# Nanobody contacts with a peptidase dimerization domain-containing protein

The target was a peptidase dimerization domain-containing protein from Gammaproteobacteria.

Target sequence: LAIGVVTAINGASRGIIELTGKAGHAGTTPMDLRRDALAAAAEIILAVERRARAEPELVATVGHIETPGGAGNTVPGKVQMTLDLRSP

Starting nanobody, numbered sequentially like the target: QVQLVESGGGLVQAGDSLTLSCAASGRTSGIIITGWFRQHPGKEREFVASIVWILGSTYYADSVKGRFTISRDDVKNMVYLQMNSLKPEDTAVYYCAALAIERSGGIWELYLYWGQGTQVTVSS

The predicted pose of the binder on its target:
Amino acid sequence: LAIGVVTAINGASRGIIELTGKAGHAGTTPMDLRRDALAAAAEIILAVERRARAEPELVATVGHIETPGGAGNTVPGKVQMTLDLRSP
Amino acid sequence: QVQLVESGGGLVQAGDSLTLSCAASGRTSGIIITGWFRQHPGKEREFVASIVWILGSTYYADSVKGRFTISRDDVKNMVYLQMNSLKPEDTAVYYCAALAIERSGGIWELYLYWGQGTQVTVSS
């Protein structure tokens, strides 16, 4: 899986993270050949969560996530999610 | 701020191996994920490999899977790309990148940092 280009704002408290993988049929794509953008997004979300929990003055929220063109039987090839960063 | 400096590029023959290094310095505690991208002449940068800092999970482009290995040294703040079985189509400028959460001027911000790149040339 790839980190896509963060296109919205470098140096911003609100950003968009876009991940690019490779779409595939859920029933025919072997697990070891997958480039699942949503699985990668989940790992980034957890990394953000841990980073924020280690910083008393940071709250971080992934408030929106979508898989453009996605379907229940499709390995996601693209994810867009938002990241909001603030101090309490 | 994070500074990234790549090294280890050069001219090699097809079938050779080469190790690229990326030294991260500055406020590296905010790094979430690091990786390598490459840019062929006249083309856009393309993803090569990445490693998620907390989980240690690695990801590879199809074109390099099985031949390239990304790793890190947390003590030295180094990220490595071991490149085996090099092919002429691997010729590119290789860039280290890092996505980080940083506090600047009292405000938390998201940054994508890039190194200046290191040239890898594979002759047939």

All structures and binding outcomes described here were predicted by computation, and none came from an assay.

## CDR1 and the tyrosines of CDR2 and CDR3

The first mutant combined Y59→E and E109→D. Binder Y59 had rested against target A40 and hydrogen-bonded to E43, while binder E109 lay against target G11 and A12. What the pair produced was weaker predicted binding. E59 reached target I3 but sat near the like-charged E43, suggesting repulsion, and the shorter D109 only grazed target L85. Either change could have been responsible.

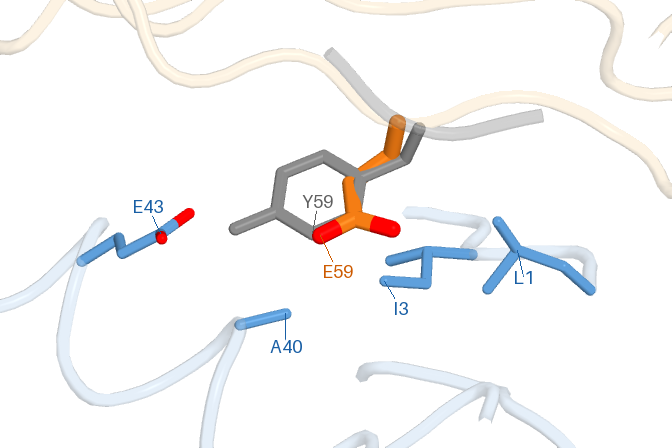
Y59→E, with the old side chain gray, the new one orange, and target L1, I3, A40 and E43 blue. The close-ups each come from a single predicted structure, whose polar contacts are dashed; some don't hold up in repeat predictions, and the text doesn't count them.

S29→D and I32→L altered CDR1, where the S29 backbone had hydrogen-bonded to target R51 and binder I32 had touched target A47, V48 and R51. Together they strengthened predicted binding, and this mutant became the parent sequence. D29 kept the backbone bond and added a salt bridge to R51, while L32 retained A47 and V48. Charge pairing or a better hydrophobic fit may have helped.

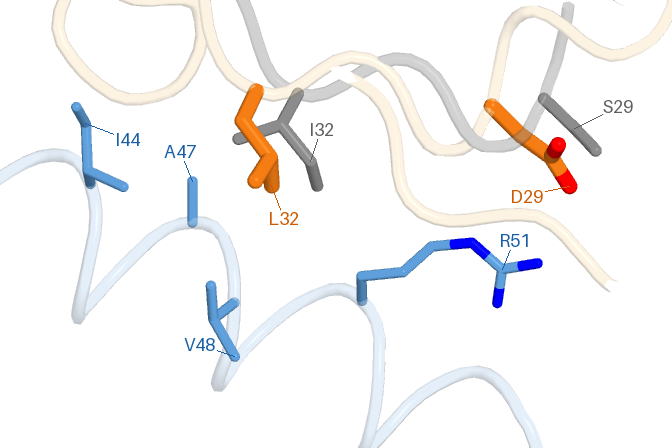
S29→D and I32→L beside target I44, A47, V48 and R51.

Y59→S and Y111→I removed two rings, the first then touching target L1 and A40, the second target N10. Carrying both, the binder was impaired in predicted binding relative to the parent sequence. S59 found no lasting contact and I111 merely brushed target V5, so the smaller residues probably lacked the tyrosines' reach.

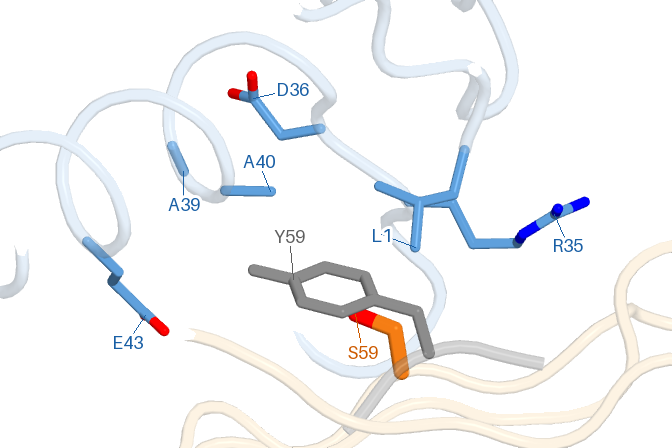
Y59→S near target L1, R35, A40 and E43.

The same tyrosines, with the same partners, were next replaced through Y59→T and Y111→T. The result was much weaker predicted binding. T59 touched target L1 and A2 but not A40, T111 had no stable partner, and binder W108 lost its backbone bond to target S13. Lost aromatic packing was again plausible, though the contacts did not clearly explain the larger penalty.

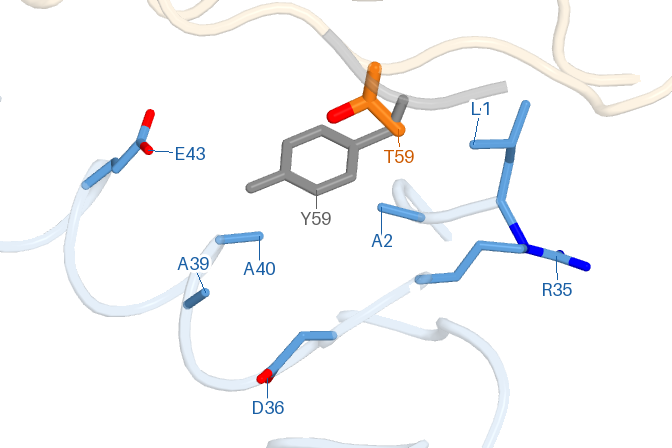
Y59→T near target L1, A2, A40 and E43.

## CDR2 and the target helix around E43

V52→F and I54→L both faced a target helix, where the valine had touched E43 and the isoleucine E43, L46, A47 and R50. These changes strengthened modelled binding and entered the parent sequence. F52 spanned target A40, E43 and I44, and L54 kept its predecessor's partners. Binder W53 now met target A47 and R50, and the binder's L55 backbone bonded to E43. Fuller coverage of the helix probably helped, although neither change was tested alone.

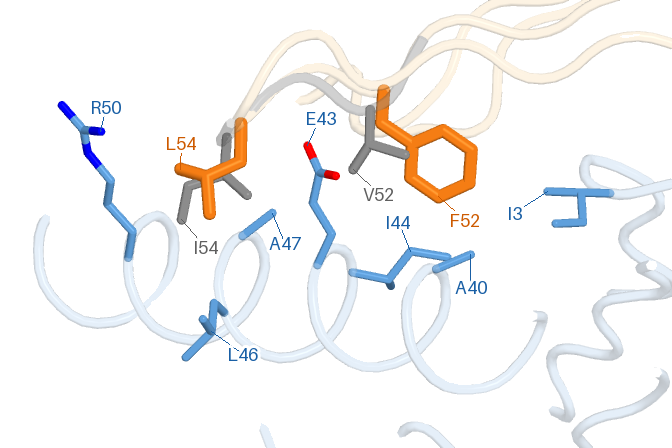
V52→F and I54→L against target A40, E43, I44, L46, A47 and R50.

L54→M replaced that helix-facing leucine, while E109→T replaced the glutamate beside target G11 and A12. With both, the binder was essentially unchanged in predicted binding, and the parent sequence was retained. Each new residue kept the old partners, suggesting that position 54 accepted another hydrophobic chain and position 109 did not require a charge.

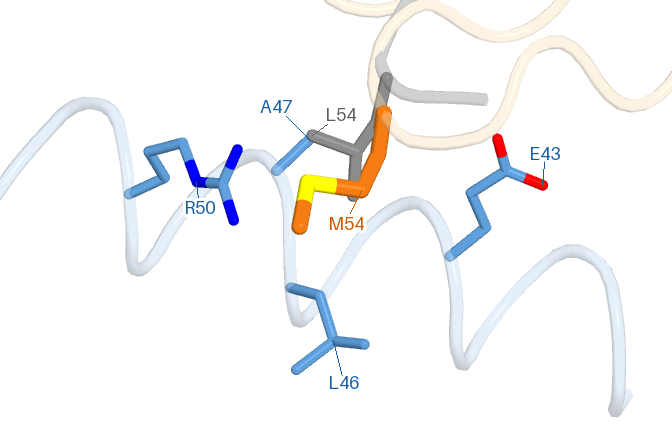
L54→M against target E43, L46, A47 and R50.

F52→N and L55→N put amides in place of the ring covering target A40, E43 and I44 and the leucine touching E43. What they produced was weaker computed binding. N52 scarcely reached target A47, N55 met target R50 instead of E43, and binder W53 lost its hold on the helix. Small polar groups seemed poor substitutes for broad nonpolar surfaces.

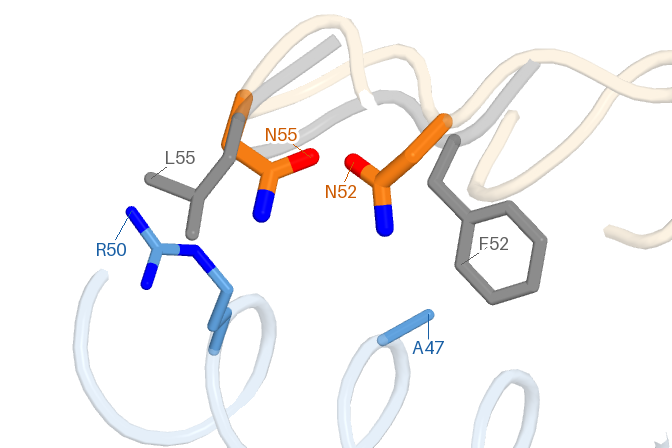
F52→N and L55→N near target A47 and R50, with the old binder laid onto the new pose.

L55→D exchanged the same leucine beside target E43, and I101→L altered a CDR3 residue that had touched target V48 and L85. The pair greatly weakened predicted binding. The binder could not be placed reliably, leaving no contacts to interpret. Repulsion between D55 and target E43 was conceivable, but so was a poor fit at position 101.

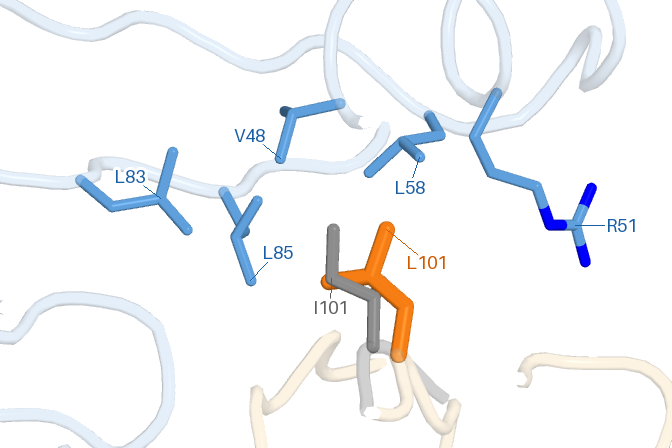
I101→L with target V48, R51, L58, L83 and L85.

F52→R replaced the ring on the helix, and G56→A enlarged a glycine that had only skimmed target E43. Carrying these changes, the binder was severely impaired in modelled binding. R52 kept target A40 and E43 but lost I44, A56 made no persistent contact, and binder W53 left A47 and R50. A positive charge near E43 apparently could not replace the ring, though losing glycine might also have strained the loop.

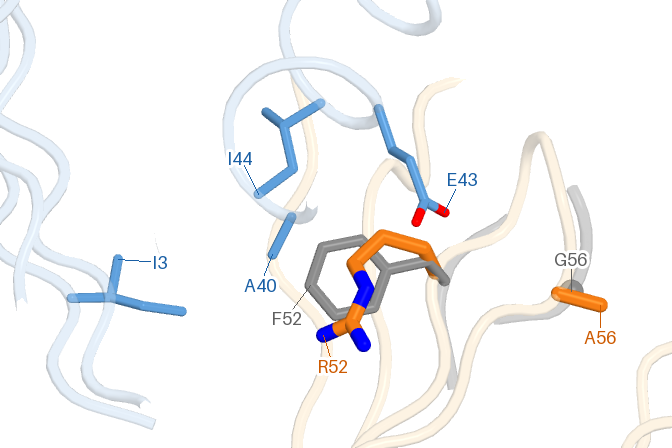
F52→R and G56→A near target I3, A40, E43 and I44.

L55→V shortened the leucine on target E43, while G106→A altered a CDR3 glycine in marginal contact with target S87. The outcome was weaker predicted binding. V55 lost the backbone bond and most contact with E43, A106 remained marginal, and binder W53 again disengaged. Valine, branched close to the backbone, may have disturbed the seating of CDR2.

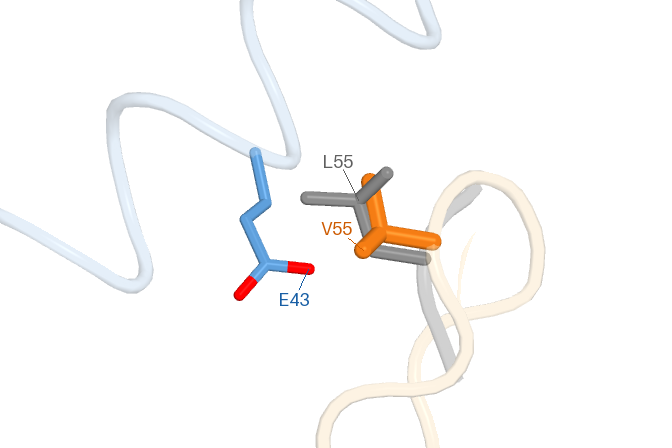
L55→V beside target E43.

L55→V was then paired with G106→L, starting from the same contacts with target E43 and S87. This combination also weakened predicted binding. Both new residues hardly met their partners, and binder W53 lost its helix contacts. The similar result with two different residues at position 106 pointed toward the shared valine, without excluding a need for glycine.

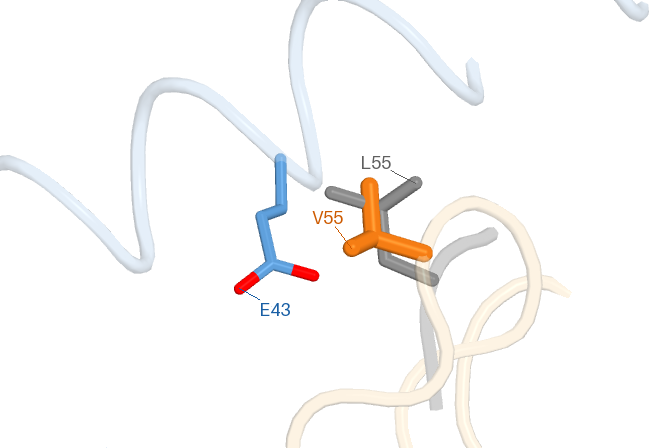
L55→V and the neighbouring target E43.

## CDR3 beside target N10 to S13, and the helix-facing loops

D29→T removed the acid paired with target R51, and L112→Y enlarged a residue whose backbone bonded to target N10. So changed, the binder was about level with the parent sequence in predicted binding and did not replace it. T29 made a backbone bond to R51, while Y112 kept the N10 bond and reached target V6. Either the salt bridge mattered little or the new packing offset its loss.

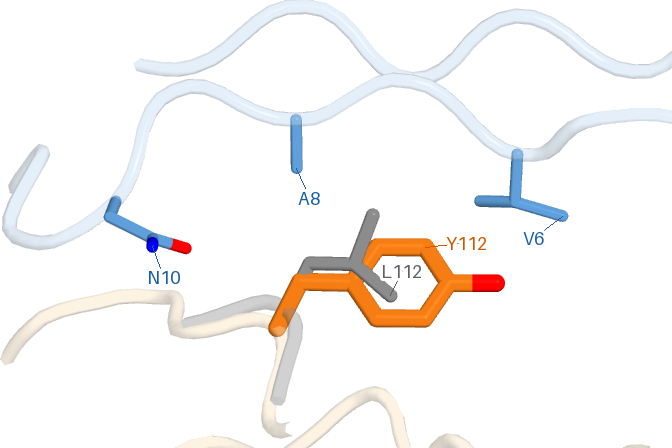
L112→Y near target V6, A8 and N10.

L54→I restored the original residue against the helix, and L112→D introduced an acid at the position bonded to target N10. What followed was weaker computed binding. I54 kept the same partners, but D112 lost steady contact, and binder W108 and L110 lost backbone bonds to target S13 and A12, respectively. This suggested that aspartate had unsettled CDR3, although the reversion could have contributed.

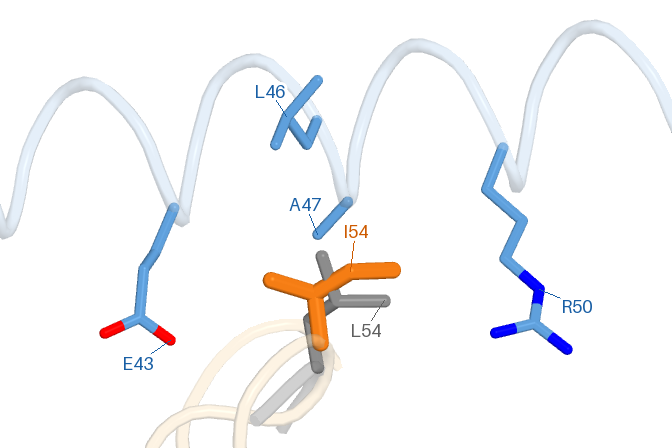
L54→I against target E43, L46, A47 and R50.

F52→Y added a hydroxyl to the ring on the helix, and W108→G removed an indole lying among target R51, E55, E57, L58, L85 and S87. The two changes weakened predicted binding. Y52 preserved the ring's contacts, whereas G108 made only glancing ones and lost the hydrogen bonds to target S13, E57 and S87. The missing tryptophan was therefore the likelier cause.

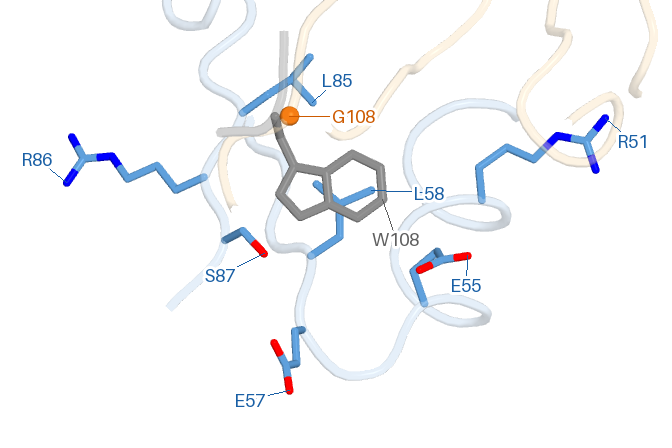
W108→G among target R51, E55, E57, L58, L85 and S87.

W53→H and L54→S shrank two residues that shared target A47 and R50, the leucine also touching E43 and L46. Bearing both, the binder was impaired in expected binding. H53 had no consistent partner, and S54 touched A47 and hydrogen-bonded to E43. The new bond apparently did not repay the lost nonpolar contact.

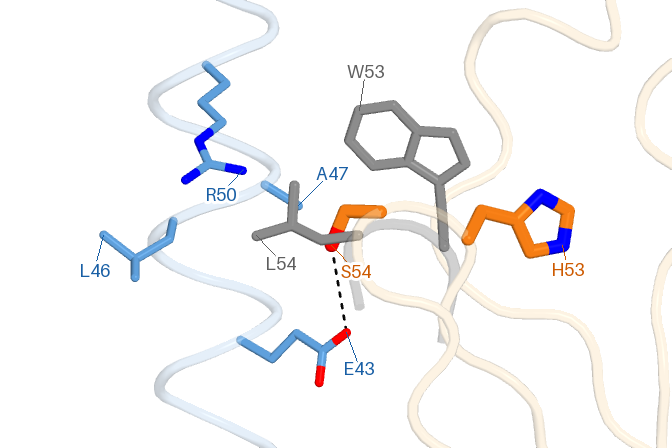
W53→H and L54→S near target E43, L46, A47 and R50.

I33→V trimmed a CDR1 residue resting on target I44, and L112→Q placed a neutral amide at the position bonded to target N10. What they produced was tighter predicted binding, and both were kept. V33 only grazed I44, and Q112 preserved the backbone bond. Elsewhere, binder F52 reached target L19, binder L99 met target I17, and binder K65 regained a bond to the target's D32 backbone. A subtle resettling may have helped, since the changed residues' own contacts did not explain the gain.

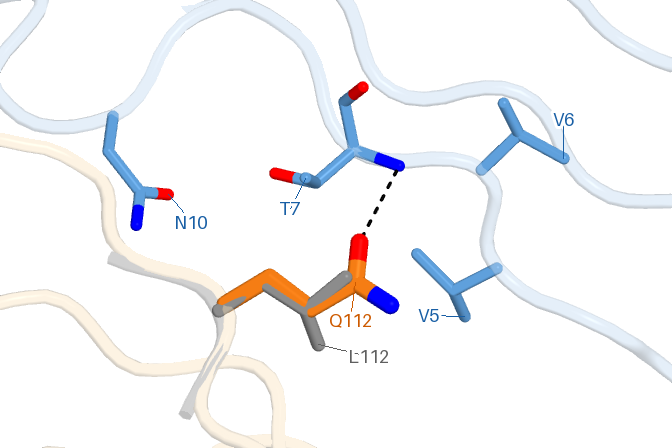
L112→Q near target V5, V6, T7 and N10.

## The interface as a whole

The best design carried S29→D, I32→L, I33→V, V52→F, I54→L and L112→Q. It was predicted to bind far better than the starting nanobody, through a confidently modelled interface.

Final sequence: QVQLVESGGGLVQAGDSLTLSCAASGRTDGILVTGWFRQHPGKEREFVASIFWLLGSTYYADSVKGRFTISRDDVKNMVYLQMNSLKPEDTAVYYCAALAIERSGGIWELYQYWGQGTQVTVSS

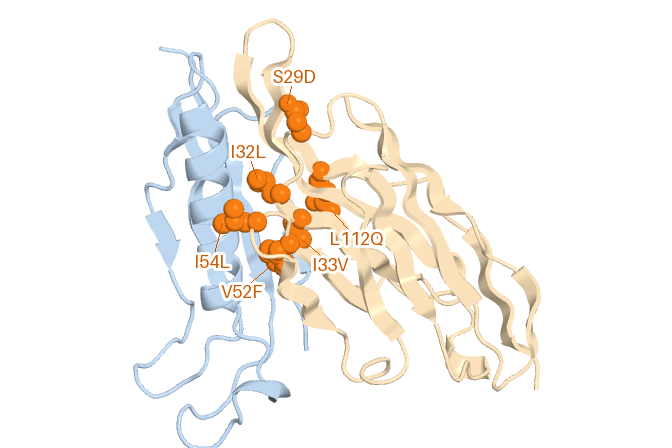
The final complex, with the target pale blue, the binder pale orange, and side chains differing from the start as orange spheres.

Against the target helix from A40 to R51, the predictions favored broad aromatic and aliphatic coverage by binder F52, W53, L55 and Y59, with leucine or methionine at 54 and L32 alongside. In CDR3 they favored retaining the bulky W108 near target E57 and L58, Y111 beside target N10, and the backbone hydrogen bonds from binder positions 108, 110 and 112 to target N10 through S13. Binder positions 29 and 109 appeared to tolerate threonine, and 112 accepted uncharged leucine, tyrosine or glutamine.

The predictions disfavored mutants with acids at binder positions 55 or 59, near target E43, or at 112. They also went against asparagine or arginine at 52, valine or asparagine at 55, and small replacements for the contacting aromatic residues. Because the changes always came in pairs, each single-position preference remained an inference.